Target, an ester cyclase from Chloroflexota: MSVEQNKTIVRRYLEEAVSKGSMSAIETYVSRDIVFTSPYTPQPINGIEGFKQMIGMLHTAFPDLKIHEEDALCEGNTVATRWFATGTHQGDFMGHKPSGRHFKISGQSIYRIKDGKIVEGWVNDDSLGMLQQLGIIPMSS

Starting binder, a 78-residue minibinder: RDRLGEEMERFPEDFARGLMSMEDLIDLHRRVNRRAQRNFDKIVRNPGSEEAREAFREYARANQKVTAARFAMLEEAQ

Predicted structure:
Amino acid sequence: MSVEQNKTIVRRYLEEAVSKGSMSAIETYVSRDIVFTSPYTPQPINGIEGFKQMIGMLHTAFPDLKIHEEDALCEGNTVATRWFATGTHQGDFMGHKPSGRHFKISGQSIYRIKDGKIVEGWVNDDSLGMLQQLGIIPMSS
Amino acid sequence: RDRLGEEMERFPEDFARGLMSMEDLIDLHRRVNRRAQRNFDKIVRNPGSEEAREAFREYARANQKVTAARFAMLEEAQ
């Protein structure tokens, strides 16, 4: 697949699977055998069903979650993206009652693409900043 | 030599033994996350290079520790 096709797959995935939380978009862009490392699960996710559960949990907590892609690079079948995420804490998040607070955090991801689907992914974001903005953890020392 | 790397390896045991405060967890998370971000920058600066491949391995490792520290902070806050 071309560099532009791989970048388009990732852009569509971020818009439809992550921001909109569409389960059909997950099946379109995510491999059934996905291995995904995320700050939102304690262990890497193995398989598309665990991936759907993670997205569902995020959208329960943040129904207006949105990923704003800023930049993307592609080398072979690897796509690297830089983005920021926004959301409002409107549901349970990891045992914490909704605070109604907004967050905005920067993040970055690396994806491996095979046969038009994401087969591996790694996410890094400002998880600490998120927890502080939501009031779950005190502001820094 | 790599003091942060050693601290990252020791972290699960230190946390399990009750040796890490919320401040320690915040500091560890912040430092490991900066390492992850620096390695991401190396990957994108010269993709396909051997430096990028090495940086990718360190990026993935650092992300695991950032995640572990986040969950330790959530547990400590409960």

The binder's second and third helices lie across target strands that carry Ala80, Arg82, Gln108, Ile110, Trp122 and Asn124. They also reach the target's helical Ser127 and Leu128 and its loop residues Pro39 and Met94. All structures and binding effects here are computed, not measured.

Each trial mutates the baseline, the best binder so far.

Does N63L improve predicted binding, or is it a liability?

Result: It's a liability. Binder Asn63, in helix 3, hydrogen-bonds to target Asn124. Leucine is similar in size but cannot make that bond, which probably explains the loss. The variant has no reliable placement on the target.

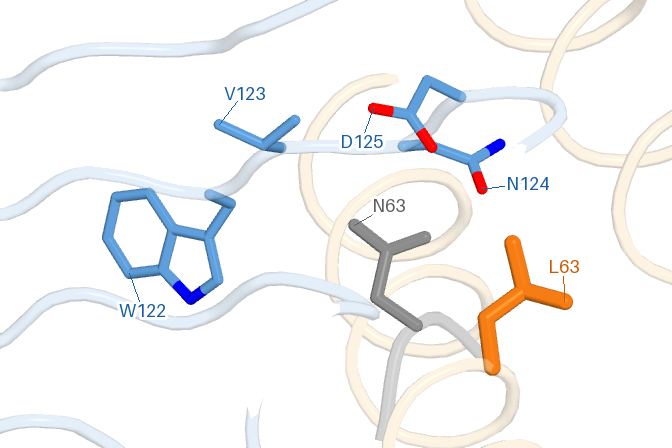
N63L near target Trp122, Asn124 and Asp125, with the old side chain gray, the new one orange and target residues blue. In every panel, a dashed line is a polar contact in that particular model; the text follows the consensus of the predictions, so the two can differ.

Is the H29F variant predicted to bind more strongly?

Result: No, much more weakly. Binder His29, in helix 2, rests against target Ser127 and Leu128. Phenylalanine leaves the binding mode uncertain, suggesting that this spot needs a smaller, polar ring.

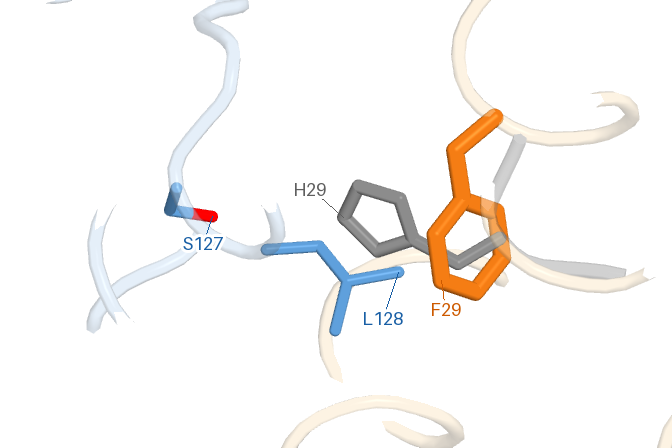
H29F beside target Ser127 and Leu128.

Relative to the baseline, is G48N modelled as tighter or looser?

Result: Far looser. Binder Gly48, in the loop between helices 2 and 3, only grazes target Glu75, and the variant finds no dependable position. That contact explains little; the turn may need glycine's flexibility.

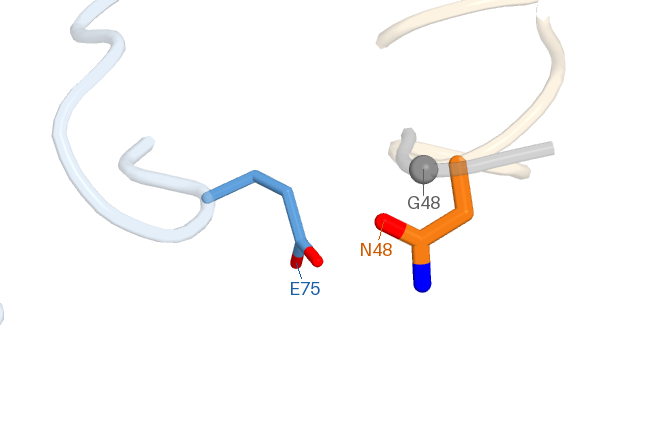
G48N overlaid on the baseline pose, near target Glu75.

Is R30H bad news for predicted binding?

Result: Yes, it's bad news. Binder Arg30, in helix 2, lies against target Leu128. The shorter histidine may not cover that leucine as arginine's long chain does, though the variant's placement is too uncertain to tell.

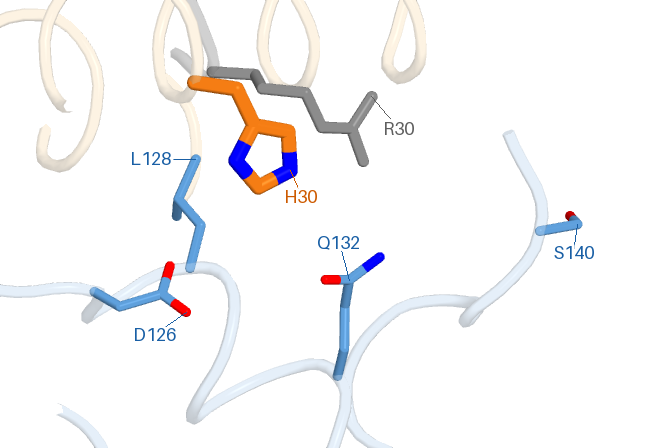
R30H with target Asp126, Leu128 and Gln132.

Is F40P predicted to bind better, worse or the same?

Result: Much worse. Binder Phe40, in helix 2, covers target Ala80, Thr81, Arg82 and Gln108. Proline removes the broad ring and tends to break helices, and either could explain why no clear binding mode remains.

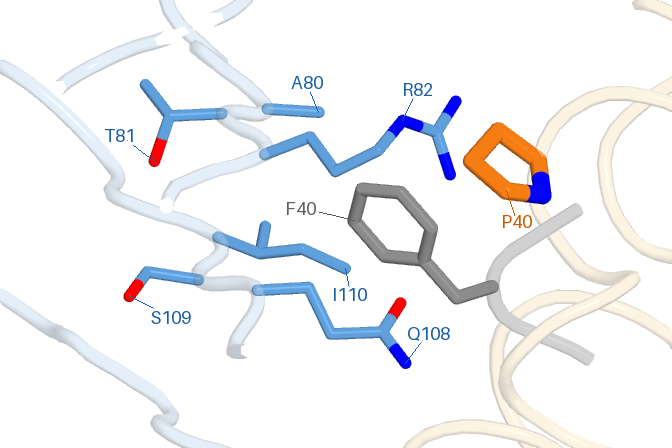
F40P overlaid on the baseline pose, facing target Ala80, Thr81, Arg82 and Gln108.

Does N46H help or hinder binding in the model?

Result: It helps greatly, and N46H joins the baseline. Neither asparagine nor histidine at this binder loop position touches the target steadily. Elsewhere, binder Arg53 gains a hydrogen bond to the backbone of target Glu75, while binder Arg57 and Phe71 reach target Ile110 and His96, respectively. The effect seems indirect, perhaps through how the loop seats helix 3.

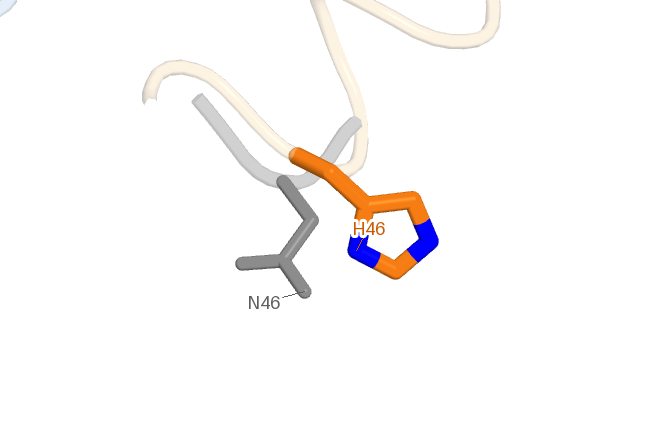
N46H, with no target residue close enough to draw.

Is F71W expected to strengthen binding?

Result: No, it appears much weaker. Binder Phe71, in helix 3, sits against the largely hydrophobic patch of target Phe93, Met94, His96 and Leu131. Tryptophan keeps these partners, but binder His29 and Asn63 lose hydrogen bonds to target Ser127, and binder Arg57 leaves target Ile110. The larger ring may nudge the binder out of place, at a cost that a new bond from binder Arg70 to Ser127 does not repay.

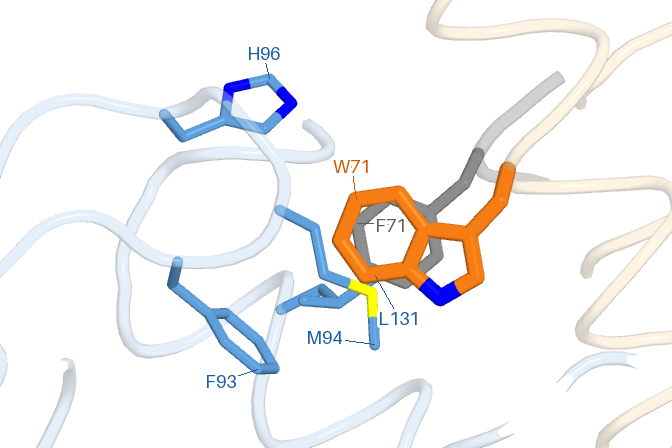
F71W among target Phe93, Met94, His96 and Leu131.

Is Q64K a tighter or a looser binder by prediction?

Result: Much looser. Binder Gln64, in helix 3, nestles into the target's Thr37 to Gln43 stretch, hydrogen-bonding to Thr41 and to the backbone of Ser38, Thr41 and Gln43. Lysine merely brushes Thr37, and the binder shifts. An amide both donates and accepts hydrogen bonds, whereas lysine only donates, which likely undoes the network.

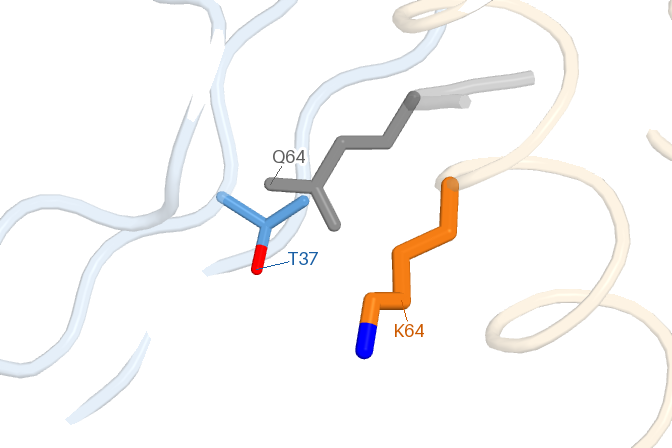
Q64K near target Thr37, with the old binder overlaid on the new pose.

Does F71Q spell trouble for computed binding?

Result: Yes, serious trouble. Glutamine replaces the binder ring that meets target Phe93, Met94, His96 and Leu131, and the complex becomes uncertain. A polar amide is probably a poor partner for this greasy patch.

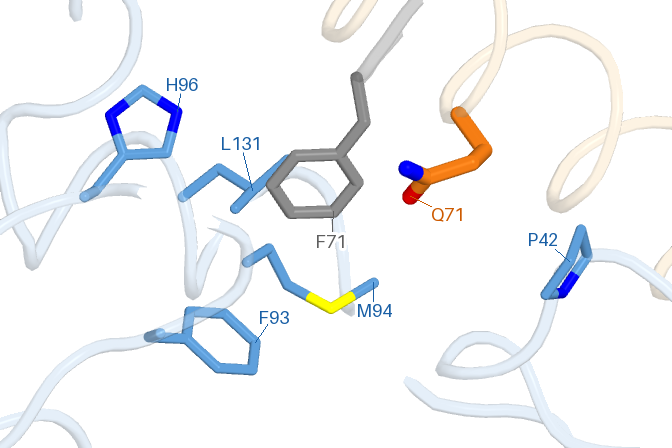
F71Q overlaid on the baseline pose, near target Phe93, Met94, His96 and Leu131.

Is R53Q modelled as better, worse or the same as the baseline?

Result: Far worse. Binder Arg53, in helix 3, touches target Thr78 and hydrogen-bonds to the Glu75 backbone. Glutamine, perhaps too short to do either, settles against target Ile110, and binder Arg57 loses its own contact there.

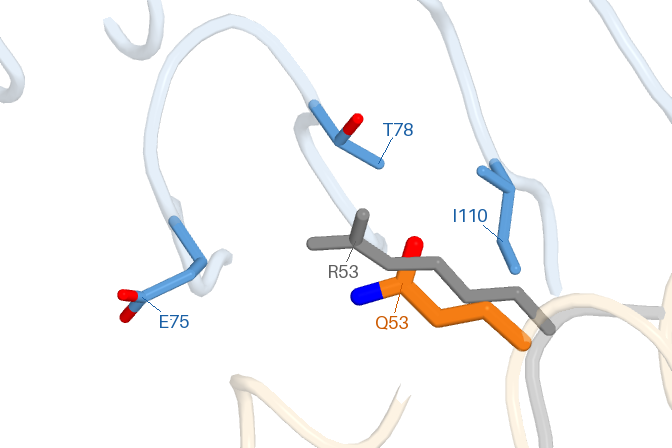
R53Q with target Glu75, Thr78 and Ile110.

Is F56M a predicted improvement or a liability?

Result: A large liability. Binder Phe56, in helix 3, spans target Gln108, Ser109, Ile110, Trp122 and Asn124. Methionine is also hydrophobic, yet gives no trustworthy placement, so these strands seem to need a flat, rigid ring.

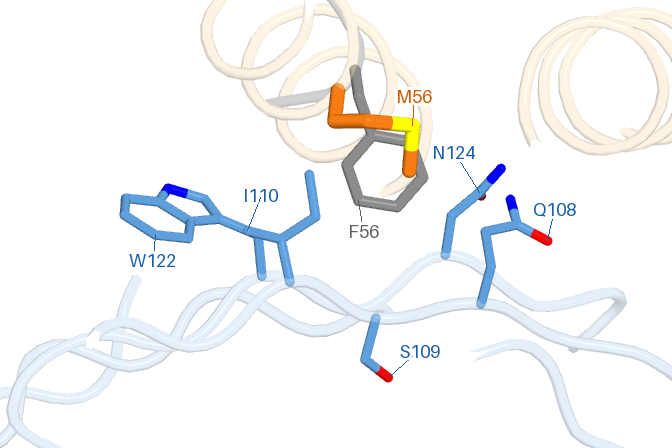
F56M over target Gln108, Ser109, Ile110, Trp122 and Asn124.

Is the F71Y variant predicted to bind more strongly?

Result: No, far more weakly. Tyrosine keeps target Met94 and Leu131 but loses Phe93 and His96. Binder Gln78 gains a hydrogen bond to His96, while binder Asn63 and Arg57 lose target Ser127 and Ile110, respectively. With the tryptophan and glutamine results, this suggests that the patch accepts neither extra bulk nor polarity.

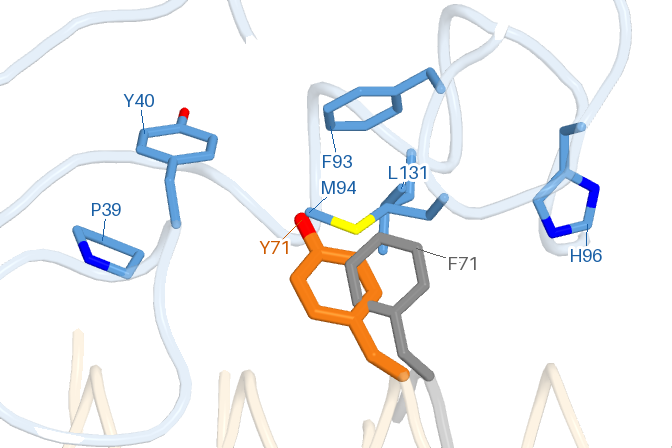
F71Y near target Phe93, Met94, His96 and Leu131.

Does F40V tighten or loosen the modelled binding?

Result: It loosens it greatly, leaving the binder's position in doubt. Valine is hydrophobic but probably too small to span target Ala80, Thr81, Arg82 and Gln108. Losing the ring, common to valine and proline, may suffice to explain both outcomes.

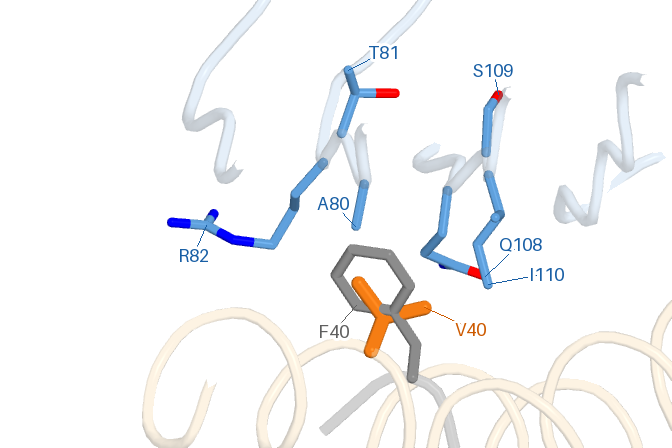
F40V overlaid on the baseline pose, facing target Ala80, Thr81, Arg82 and Gln108.

Is L74V bad news for the binder's expected affinity?

Result: Yes, very bad news. Binder Leu74, late in helix 3, meets target Ile137. Valine touches target His96 instead, and binder Arg57 parts from target Ile110, though binder Ile43 arrives there. Valine's shorter reach and poorer fit to a helix may both contribute.

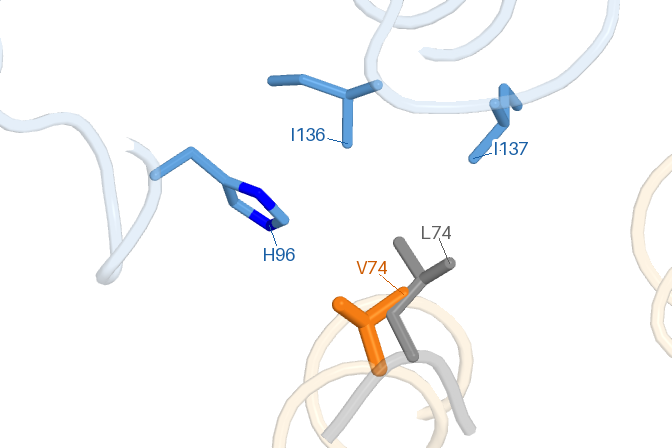
L74V with target His96, Ile136 and Ile137.

Does H29W come out better, worse or the same in predicted binding?

Result: Much worse. In this baseline, binder His29 hydrogen-bonds to target Ser127 as well as touching Leu128. Tryptophan can donate a hydrogen bond too, but may be too bulky to fit, and the variant has no settled binding mode.

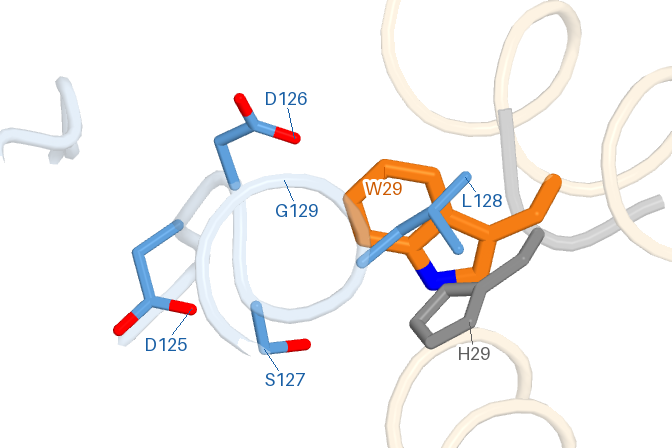
H29W near target Asp126, Ser127 and Leu128.

With His46 in place, does H29F improve predicted binding, or is it a liability?

Result: It is again a large liability, with no reliable placement. Phenylalanine cannot hydrogen-bond to target Ser127. Both replacement rings are larger and less polar than histidine, which apparently suits this spot poorly.

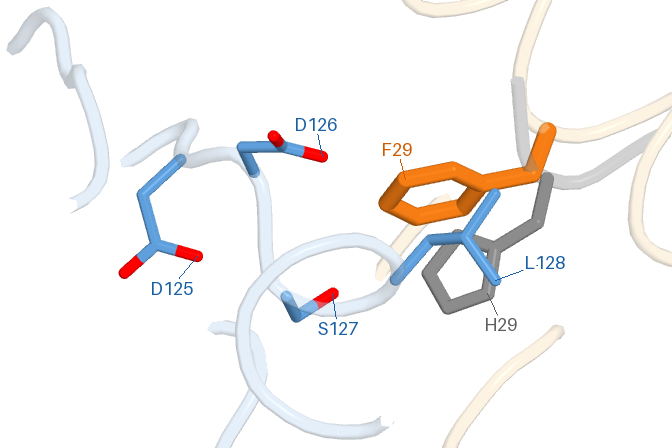
H29F overlaid on the baseline pose, near target Asp126, Ser127 and Leu128.

Is the R70L variant expected to bind more strongly?

Result: Yes, it appears stronger, and R70L joins the baseline. Binder Arg70, in helix 3, lies against target Ile137; leucine makes only light contact with Leu128, Leu131 and Ile137. Binder Leu74 gains target Ile136, and binder Arg53 trades target Glu75 and Thr78 for Ile110. Removing a charge from these hydrophobic surroundings may matter more than leucine's own contacts.

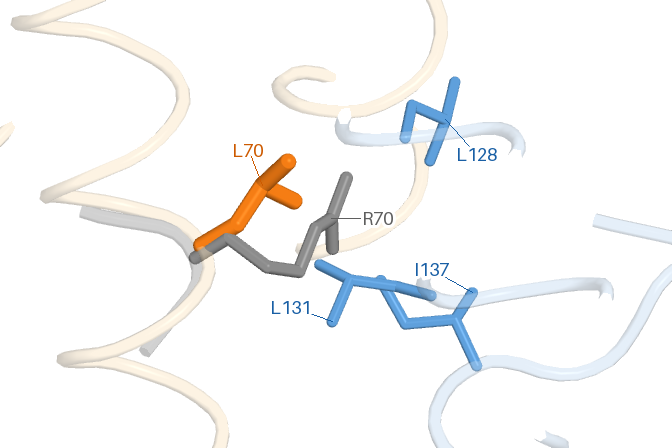
R70L near target Leu128, Leu131 and Ile137.

The best design overall carries N46H/R70L. It is predicted to bind far better than the starting binder, and its modelled interface is confident.

Final binder: RDRLGEEMERFPEDFARGLMSMEDLIDLHRRVNRRAQRNFDKIVRHPGSEEAREAFREYARANQKVTAALFAMLEEAQ

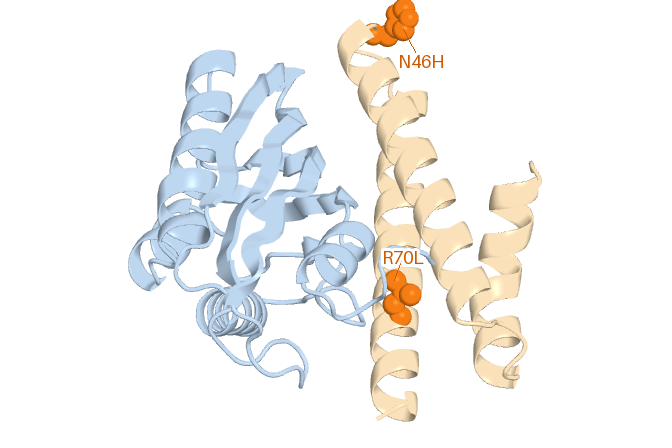
The final complex, with the target pale blue, the binder pale orange and the mutated side chains as orange spheres.

For this target, the predictions favor phenylalanine at binder positions 40 and 56, over the strands, and at 71, against target Phe93, Met94 and Leu131. They favor precise polar partners too: binder His29 for target Ser127, Asn63 for target Asn124, and Gln64 for the backbone around target Thr41. Leucine is preferred at binder positions 70 and 74, near target Ile137, and arginine at 30 and 53, although Arg53's partners vary. The binder loop does best with His46 and Gly48, despite making little direct contact.

The predictions argue against removing the rings at 40 and 56, adding bulk or polarity at 71, enlarging His29, shortening the side chains at 30, 53 or 74, and giving up the amides at 63 and 64.